The target was a TF-B3 domain-containing protein from Populus, possibly just one domain of it. The site lay near its C-terminal end, on strands and loops that mixed hydrophobic and charged side chains.

The target sequence: MQIFSKVLTDTDVRFRFSFPTHCLQHLDFAGNNSVDLHVKDSCGELRVIRCRKRNGGYDKPELSTGWLKFVADYGLRVGDKVVVHREDDHNLGSQFRIEAKRSIKLFGEEDWGEVTRAN

The binder began as this 123-residue nanobody: EVQLVESGGGLVQPGGSLTLSCAASGFDYGPFIVAWYRQAPGKKRELVAGILSSGRAHYMDSVKGRFTISRDNAKNSVYLQMNSLRAEDTAVYYCATILNLRDRNIEDAFDLWGQGTLVTVSS

Predicted complex (target, then binder):
Amino acid sequence: MQIFSKVLTDTDVRFRFSFPTHCLQHLDFAGNNSVDLHVKDSCGELRVIRCRKRNGGYDKPELSTGWLKFVADYGLRVGDKVVVHREDDHNLGSQFRIEAKRSIKLFGEEDWGEVTRAN
Amino acid sequence: EVQLVESGGGLVQPGGSLTLSCAASGFDYGPFIVAWYRQAPGKKRELVAGILSSGRAHYMDSVKGRFTISRDNAKNSVYLQMNSLRAEDTAVYYCATILNLRDRNIEDAFDLWGQGTLVTVSS
């Protein structure tokens, strides 16, 4: 089930990912200010990415620890898009799946292509 | 290992129709794009049509309205329906994909190719 897609901003690529607030319903902070998300990428690698609430009590969560490594591994840049899906992966232990897309041009027409890991 | 295999080429009269097939194997989720190229004798290979995993299709101007590209994800197959064929459509047709997307302008980035299937349009 796709939870959201987001086109990456400069802040998302350089510092931290601003997590869409309306998607907090998919997370369980269990009373804490942060939660570690178990995310599978498009190469099947399991990653731990921390989501935390900024400024205590705000509804503007961010992905922090683990996020920039994902950006670097896939060579993501401003204007790329990430798509996040929720899954119950009882065999692999992941809660979510993440994929990355890049704007492409074919016959002068714009579309989205799949970004694969650089390494 | 990943492979693309074309089929469906043959001899057809002007104004006729053919359906080309491209079977993809060895992909976990299928290729994100499949394109048809063609190469006539003595000519450069040219991009004819492409279809993304989303189902969105793109065409060169000279085939719009005559050719339709489609995809069946359950069969990992892509089809090119060619109608109103003309002598200038005579070529070897190749299906191709991109394994590693790096650039925005992707027409030179295709790096996995089938063996080709010959289409001859002749009276």

All structures and binding effects here were computed, not measured. Numbering ran sequentially along each chain rather than by an antibody scheme.

## Trial 1

As a result of p.Phe32Tyr, in CDR1, predicted affinity increased. The phenylalanine had rested on target Gly113 and Glu114. The tyrosine lay against target Thr116 instead, while binder Pro31 gained contact with target Glu114 and Thr116, suggesting a better-seated loop. This became the baseline, the design to beat.

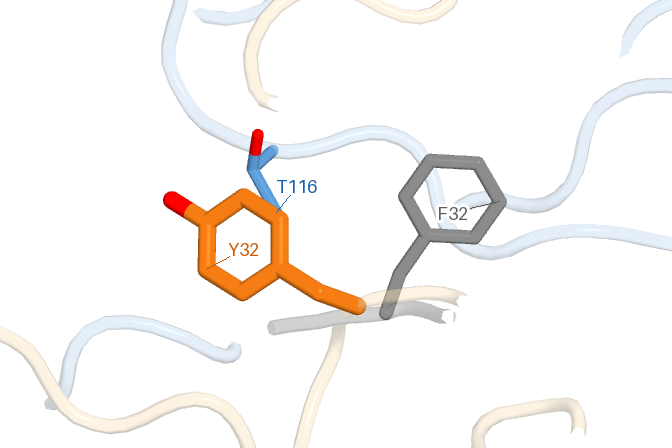
Here is p.Phe32Tyr near target Thr116, with the old side chain overlaid in gray, the new in orange and the target in blue. Only one of the repeated predictions is pictured each time, with dashes for its possible hydrogen bonds; the description keeps to bonds found in a majority of the models.

## Trial 2

With p.Arg102Ala, in CDR3, modelled affinity probably stayed level with the baseline. Both residues hydrogen-bonded to target Arg77 through their backbone, so the long side chain seemed dispensable. The substitution was not kept.

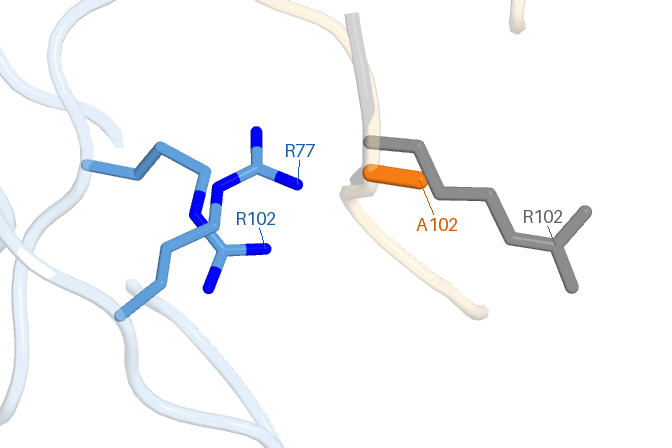
This is p.Arg102Ala beside target Arg77 and Arg102.

## Trial 3

The binder with p.Asn100Gln and p.Asn105Asp, both in CDR3, was a stronger predicted hit than the baseline. Asn100 had lacked a steady partner, but glutamine, one carbon longer, hydrogen-bonded to the backbone of target Ala118. Position 105 only grazed target Lys105 either way. Extra reach was a plausible explanation, though neither substitution was tested alone. Both were kept.

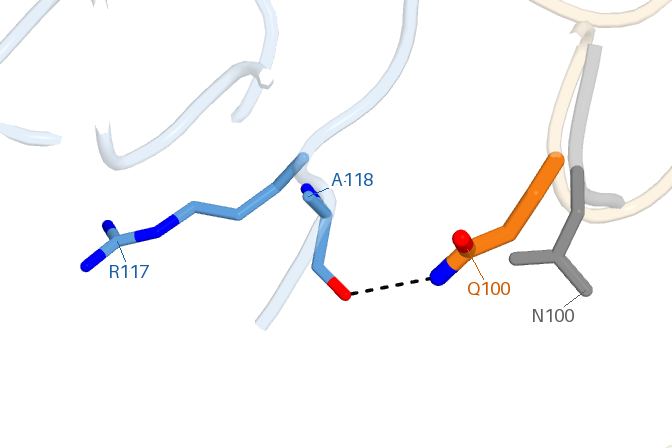
We see p.Asn100Gln with target Arg117 and Ala118.

## Trial 4

The variant with p.Tyr29Leu, p.His58Tyr and p.Arg104Lys, set against the baseline, was a stronger predicted binder. Position 29, in CDR1, made no lasting contact before or after. In CDR2, Tyr58 kept histidine's packing on target Leu106, Phe107 and Glu109 and its hydrogen bond to Asp111, but gave up the bond to Glu109 and the packing on Asp111.

In CDR3, Lys104 preserved arginine's salt bridge to target Glu110 and backbone pairing with Lys105, while packing replaced a hydrogen bond at target Ser103. Elsewhere, binder Gln100 gained a hydrogen bond to target Arg117's backbone, and binder Ser53 lost one to target Glu114. The credit could not be divided, and all three substitutions went forward.

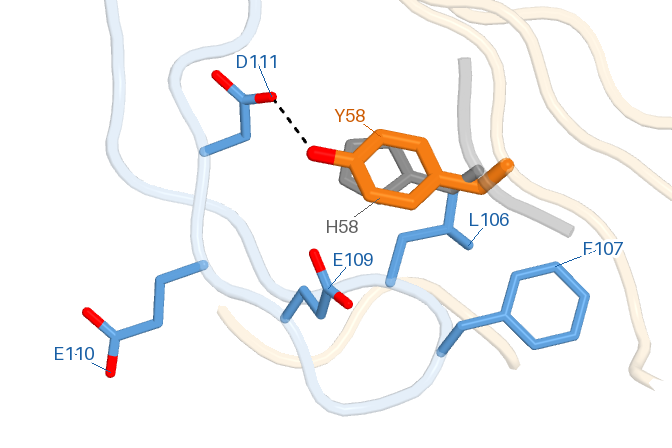
Here p.His58Tyr appears among target Leu106, Phe107, Glu109 and Asp111.

## Trial 5

Where p.Pro31Asp in CDR1 and p.Asp105Leu in CDR3 were made, predicted affinity fell sharply. No reliable pose emerged, so any explanation was tentative. Asp105 had hardly met the target, but Pro31 had packed against target Glu114 and Thr116, where aspartate might face charge repulsion. The pair was dropped.

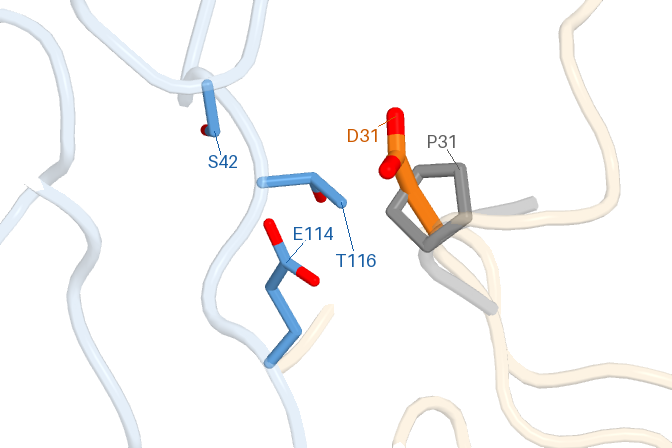
Overlaid on the earlier pose, p.Pro31Asp appears with target Ser42, Glu114 and Thr116.

## Trial 6

After p.Tyr59Leu, in CDR2, computed affinity held. Either side chain merely brushed target Phe107, which probably left little to gain or lose. The baseline stood.

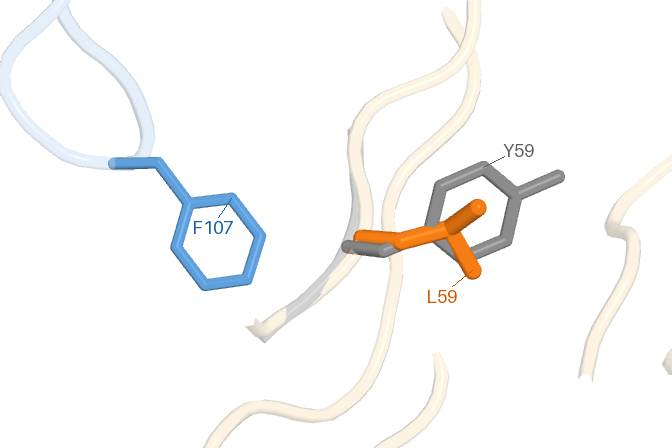
This is p.Tyr59Leu beside target Phe107.

## Trial 7

With p.Ile33Leu, p.Tyr58Ile and p.Glu107Ala, one per CDR, modelled affinity probably sank far below the baseline. Binder Ile33 had touched target Ile104, binder Tyr58 had covered the patch around target Phe107, and binder Glu107 had hydrogen-bonded to that phenylalanine's backbone. The variant could not be placed confidently, and it was discarded with the cause unresolved.

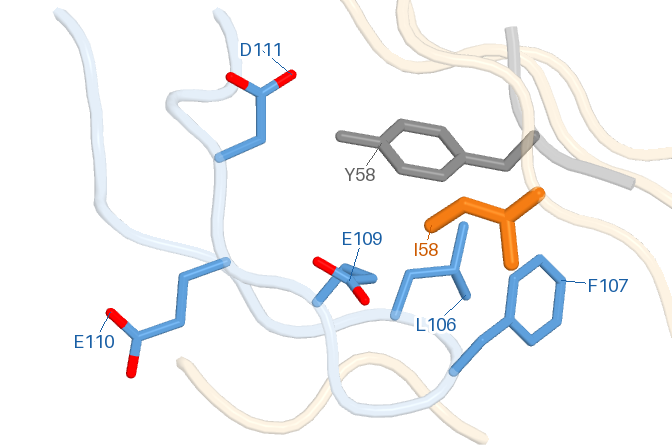
We see p.Tyr58Ile with target Leu106, Phe107, Glu109 and Asp111.

## Trial 8

The binder with p.Gly50Tyr, in CDR2, was a far weaker predicted hit than the baseline. Glycine had sat just within reach of target Leu106 and Phe107. Perhaps a ring had no room there, though there was no trustworthy pose to check. Glycine stayed.

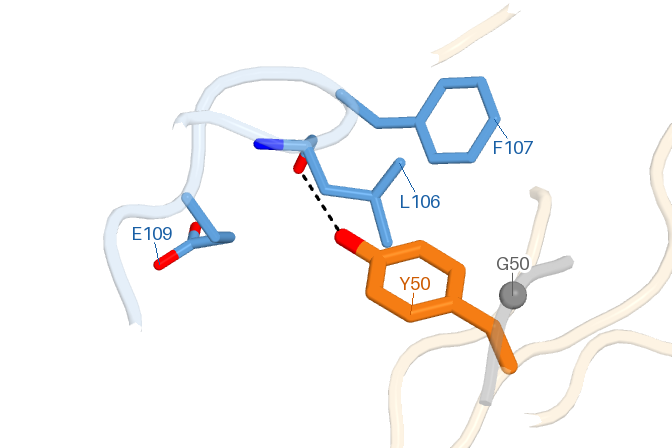
Here is p.Gly50Tyr near target Leu106, Phe107 and Glu109.

## Trial 9

The p.Asp105Glu variant, set against the baseline, was an equivalent predicted binder. Aspartate had skimmed target Lys105, whereas the longer glutamate packed against it and formed a salt bridge. The cost of shedding water may have cancelled that attraction. The baseline kept aspartate.

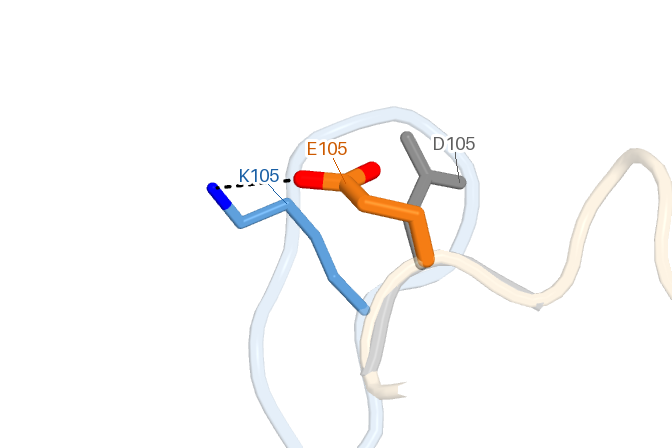
This is p.Asp105Glu beside target Lys105.

## Trial 10

Where p.Tyr32Leu and p.Ile106Glu were made, expected affinity dropped steeply. The pose shifted, and Leu32 lost tyrosine's contact with target Thr116. In CDR3, Glu106 gained hydrogen bonds to the target backbone at Phe107 and Gly108 but lost isoleucine's packing on target Ile104. A charge probably suited that hydrophobic patch poorly, though either substitution could have been responsible. Neither was kept.

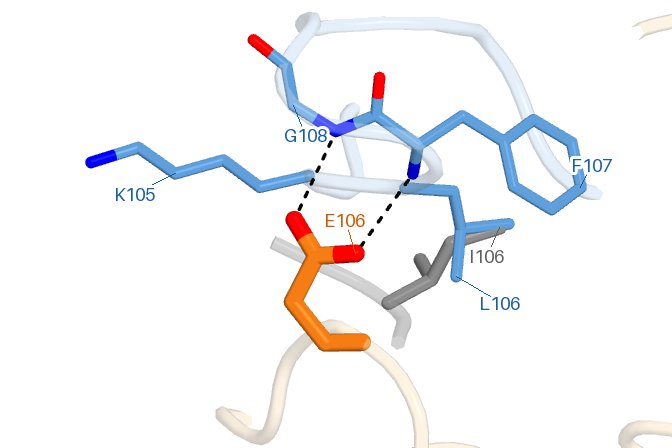
With the old binder overlaid on the new pose, p.Ile106Glu appears beside target Lys105 through Gly108.

## Trial 11

As a result of p.Tyr58Glu, predicted affinity decreased greatly. Glutamate touched the same three target residues but lost the hydrogen bond to target Asp111 and brought negative charge near target Glu109, probably causing repulsion. Binder Gln100 also let go of target Arg117. Tyrosine stayed.

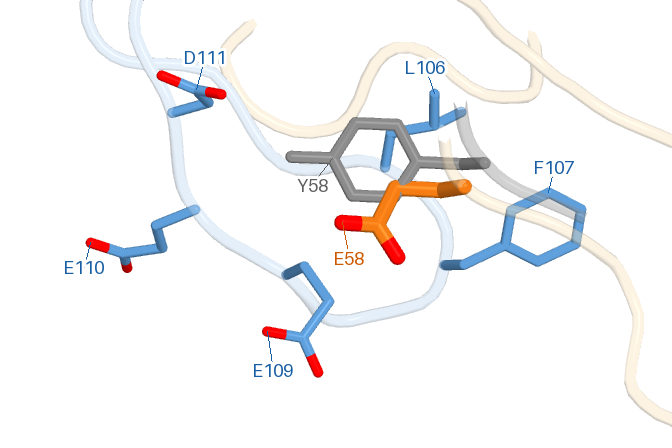
Here p.Tyr58Glu appears among target Leu106, Phe107, Glu109 and Asp111.

## Trial 12

With p.Tyr32Arg and p.Gln100Asn, modelled affinity probably fell far below the baseline. Arg32 still met target Thr116 and even hydrogen-bonded to it, but binder Leu99 lost its backbone bond there. The shorter Asn100 no longer reached target Arg117. That fitted the idea that length mattered, without isolating it, and the baseline remained.

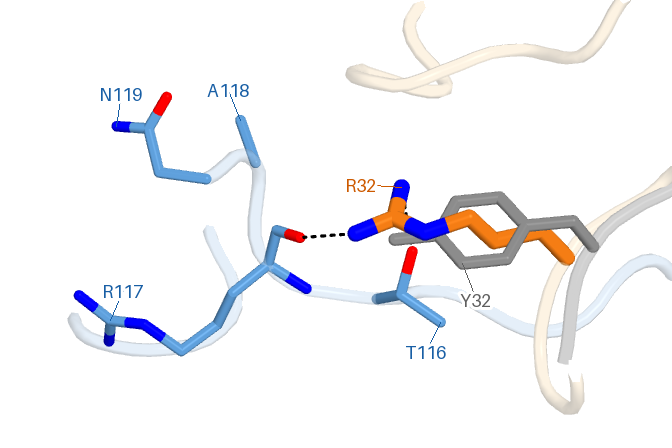
We see p.Tyr32Arg with target Thr116 through Asn119.

## Trial 13

The binder with p.Tyr58Phe was a much weaker predicted hit than the baseline. Only a hydroxyl had been removed, and the ring's packing survived. The hydrogen bond to target Asp111 vanished, however, as did binder Gln100's bond to target Arg117. The hydroxyl seemed to help anchor the interface, and tyrosine was retained.

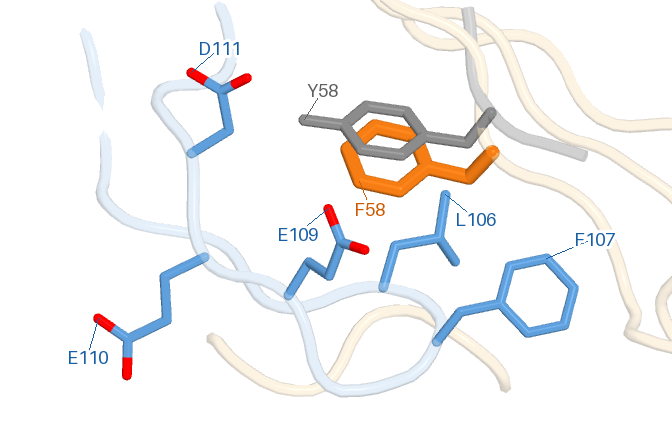
This is p.Tyr58Phe beside target Leu106, Phe107, Glu109 and Asp111.

## Trial 14

The variant with p.Pro31Asn and p.Arg102Tyr, set against the baseline, was a far weaker predicted binder. Asn31 traded proline's packing on target Glu114 and Thr116 for a hydrogen bond to target Ser42's backbone, and binder Gln100 again lost its bond. Tyr102 kept the backbone link to target Arg77. Since alanine had been tolerated there, losing proline was the likelier cause. Both were dropped.

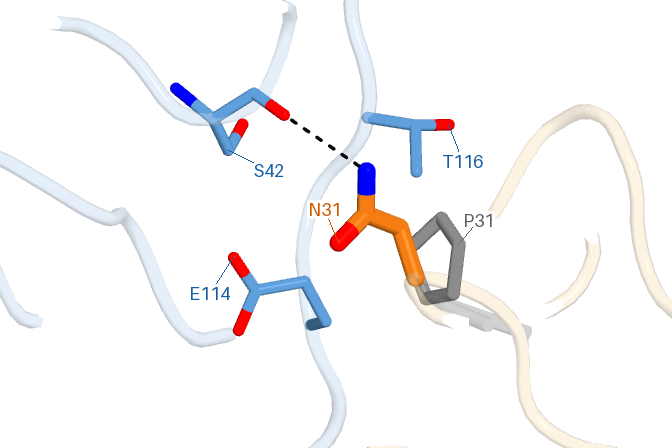
Here is p.Pro31Asn near target Ser42, Glu114 and Thr116.

## Trial 15

Where p.Pro31Arg, p.Lys104Met and p.Glu107Met were made, computed affinity plunged. Arg31 exchanged proline's packing for salt bridges to target Glu99 and Glu114, but sat near the like-charged target Arg97. Neither methionine held a steady contact, so the links to target Lys105, Glu110 and the Phe107 backbone disappeared. Binder Tyr58, Met60 and Ile106 lost contacts too. These losses probably outweighed the new bridges, and the baseline stood.

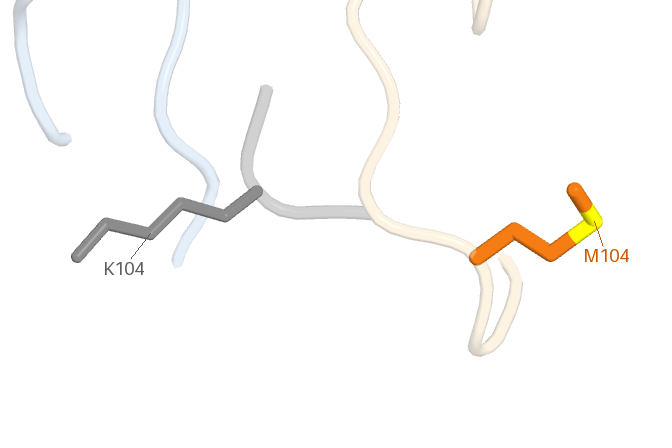
This is p.Lys104Met, with the old binder overlaid on the new pose and no target residue close enough to draw.

## What the predictions favored

The best design came from trial 4: EVQLVESGGGLVQPGGSLTLSCAASGFDLGPYIVAWYRQAPGKKRELVAGILSSGRAYYMDSVKGRFTISRDNAKNSVYLQMNSLRAEDTAVYYCATILQLRDKDIEDAFDLWGQGTLVTVSS

It carried p.Tyr29Leu, p.Phe32Tyr, p.His58Tyr, p.Asn100Gln, p.Arg104Lys and p.Asn105Asp. It was predicted to bind far better than the starting nanobody, with moderate confidence in its interface.

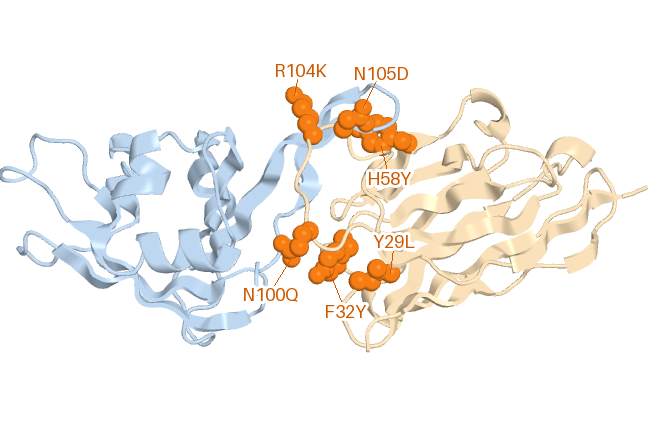
The whole complex shows the target in pale blue, the binder in pale orange and the substituted side chains as orange spheres.

So what did this target want? Most clearly, the predictions favored tyrosine at binder position 58, with a ring for target Leu106 and Phe107 and a hydroxyl for Asp111. They also favored tyrosine at 32, against target Thr116. Combined substitutions pointed less firmly to proline at 31, glutamine's reach at 100, a positive charge at 104 facing target Glu110, a hydrophobic residue at 106 and a hydrogen-bonding side chain at 107.

Binder positions 59, 102 and 105 tolerated the single changes tried. The predictions argued against bulk at 50, an acid or a bare phenyl ring at 58, and giving up established packing for new polar contacts.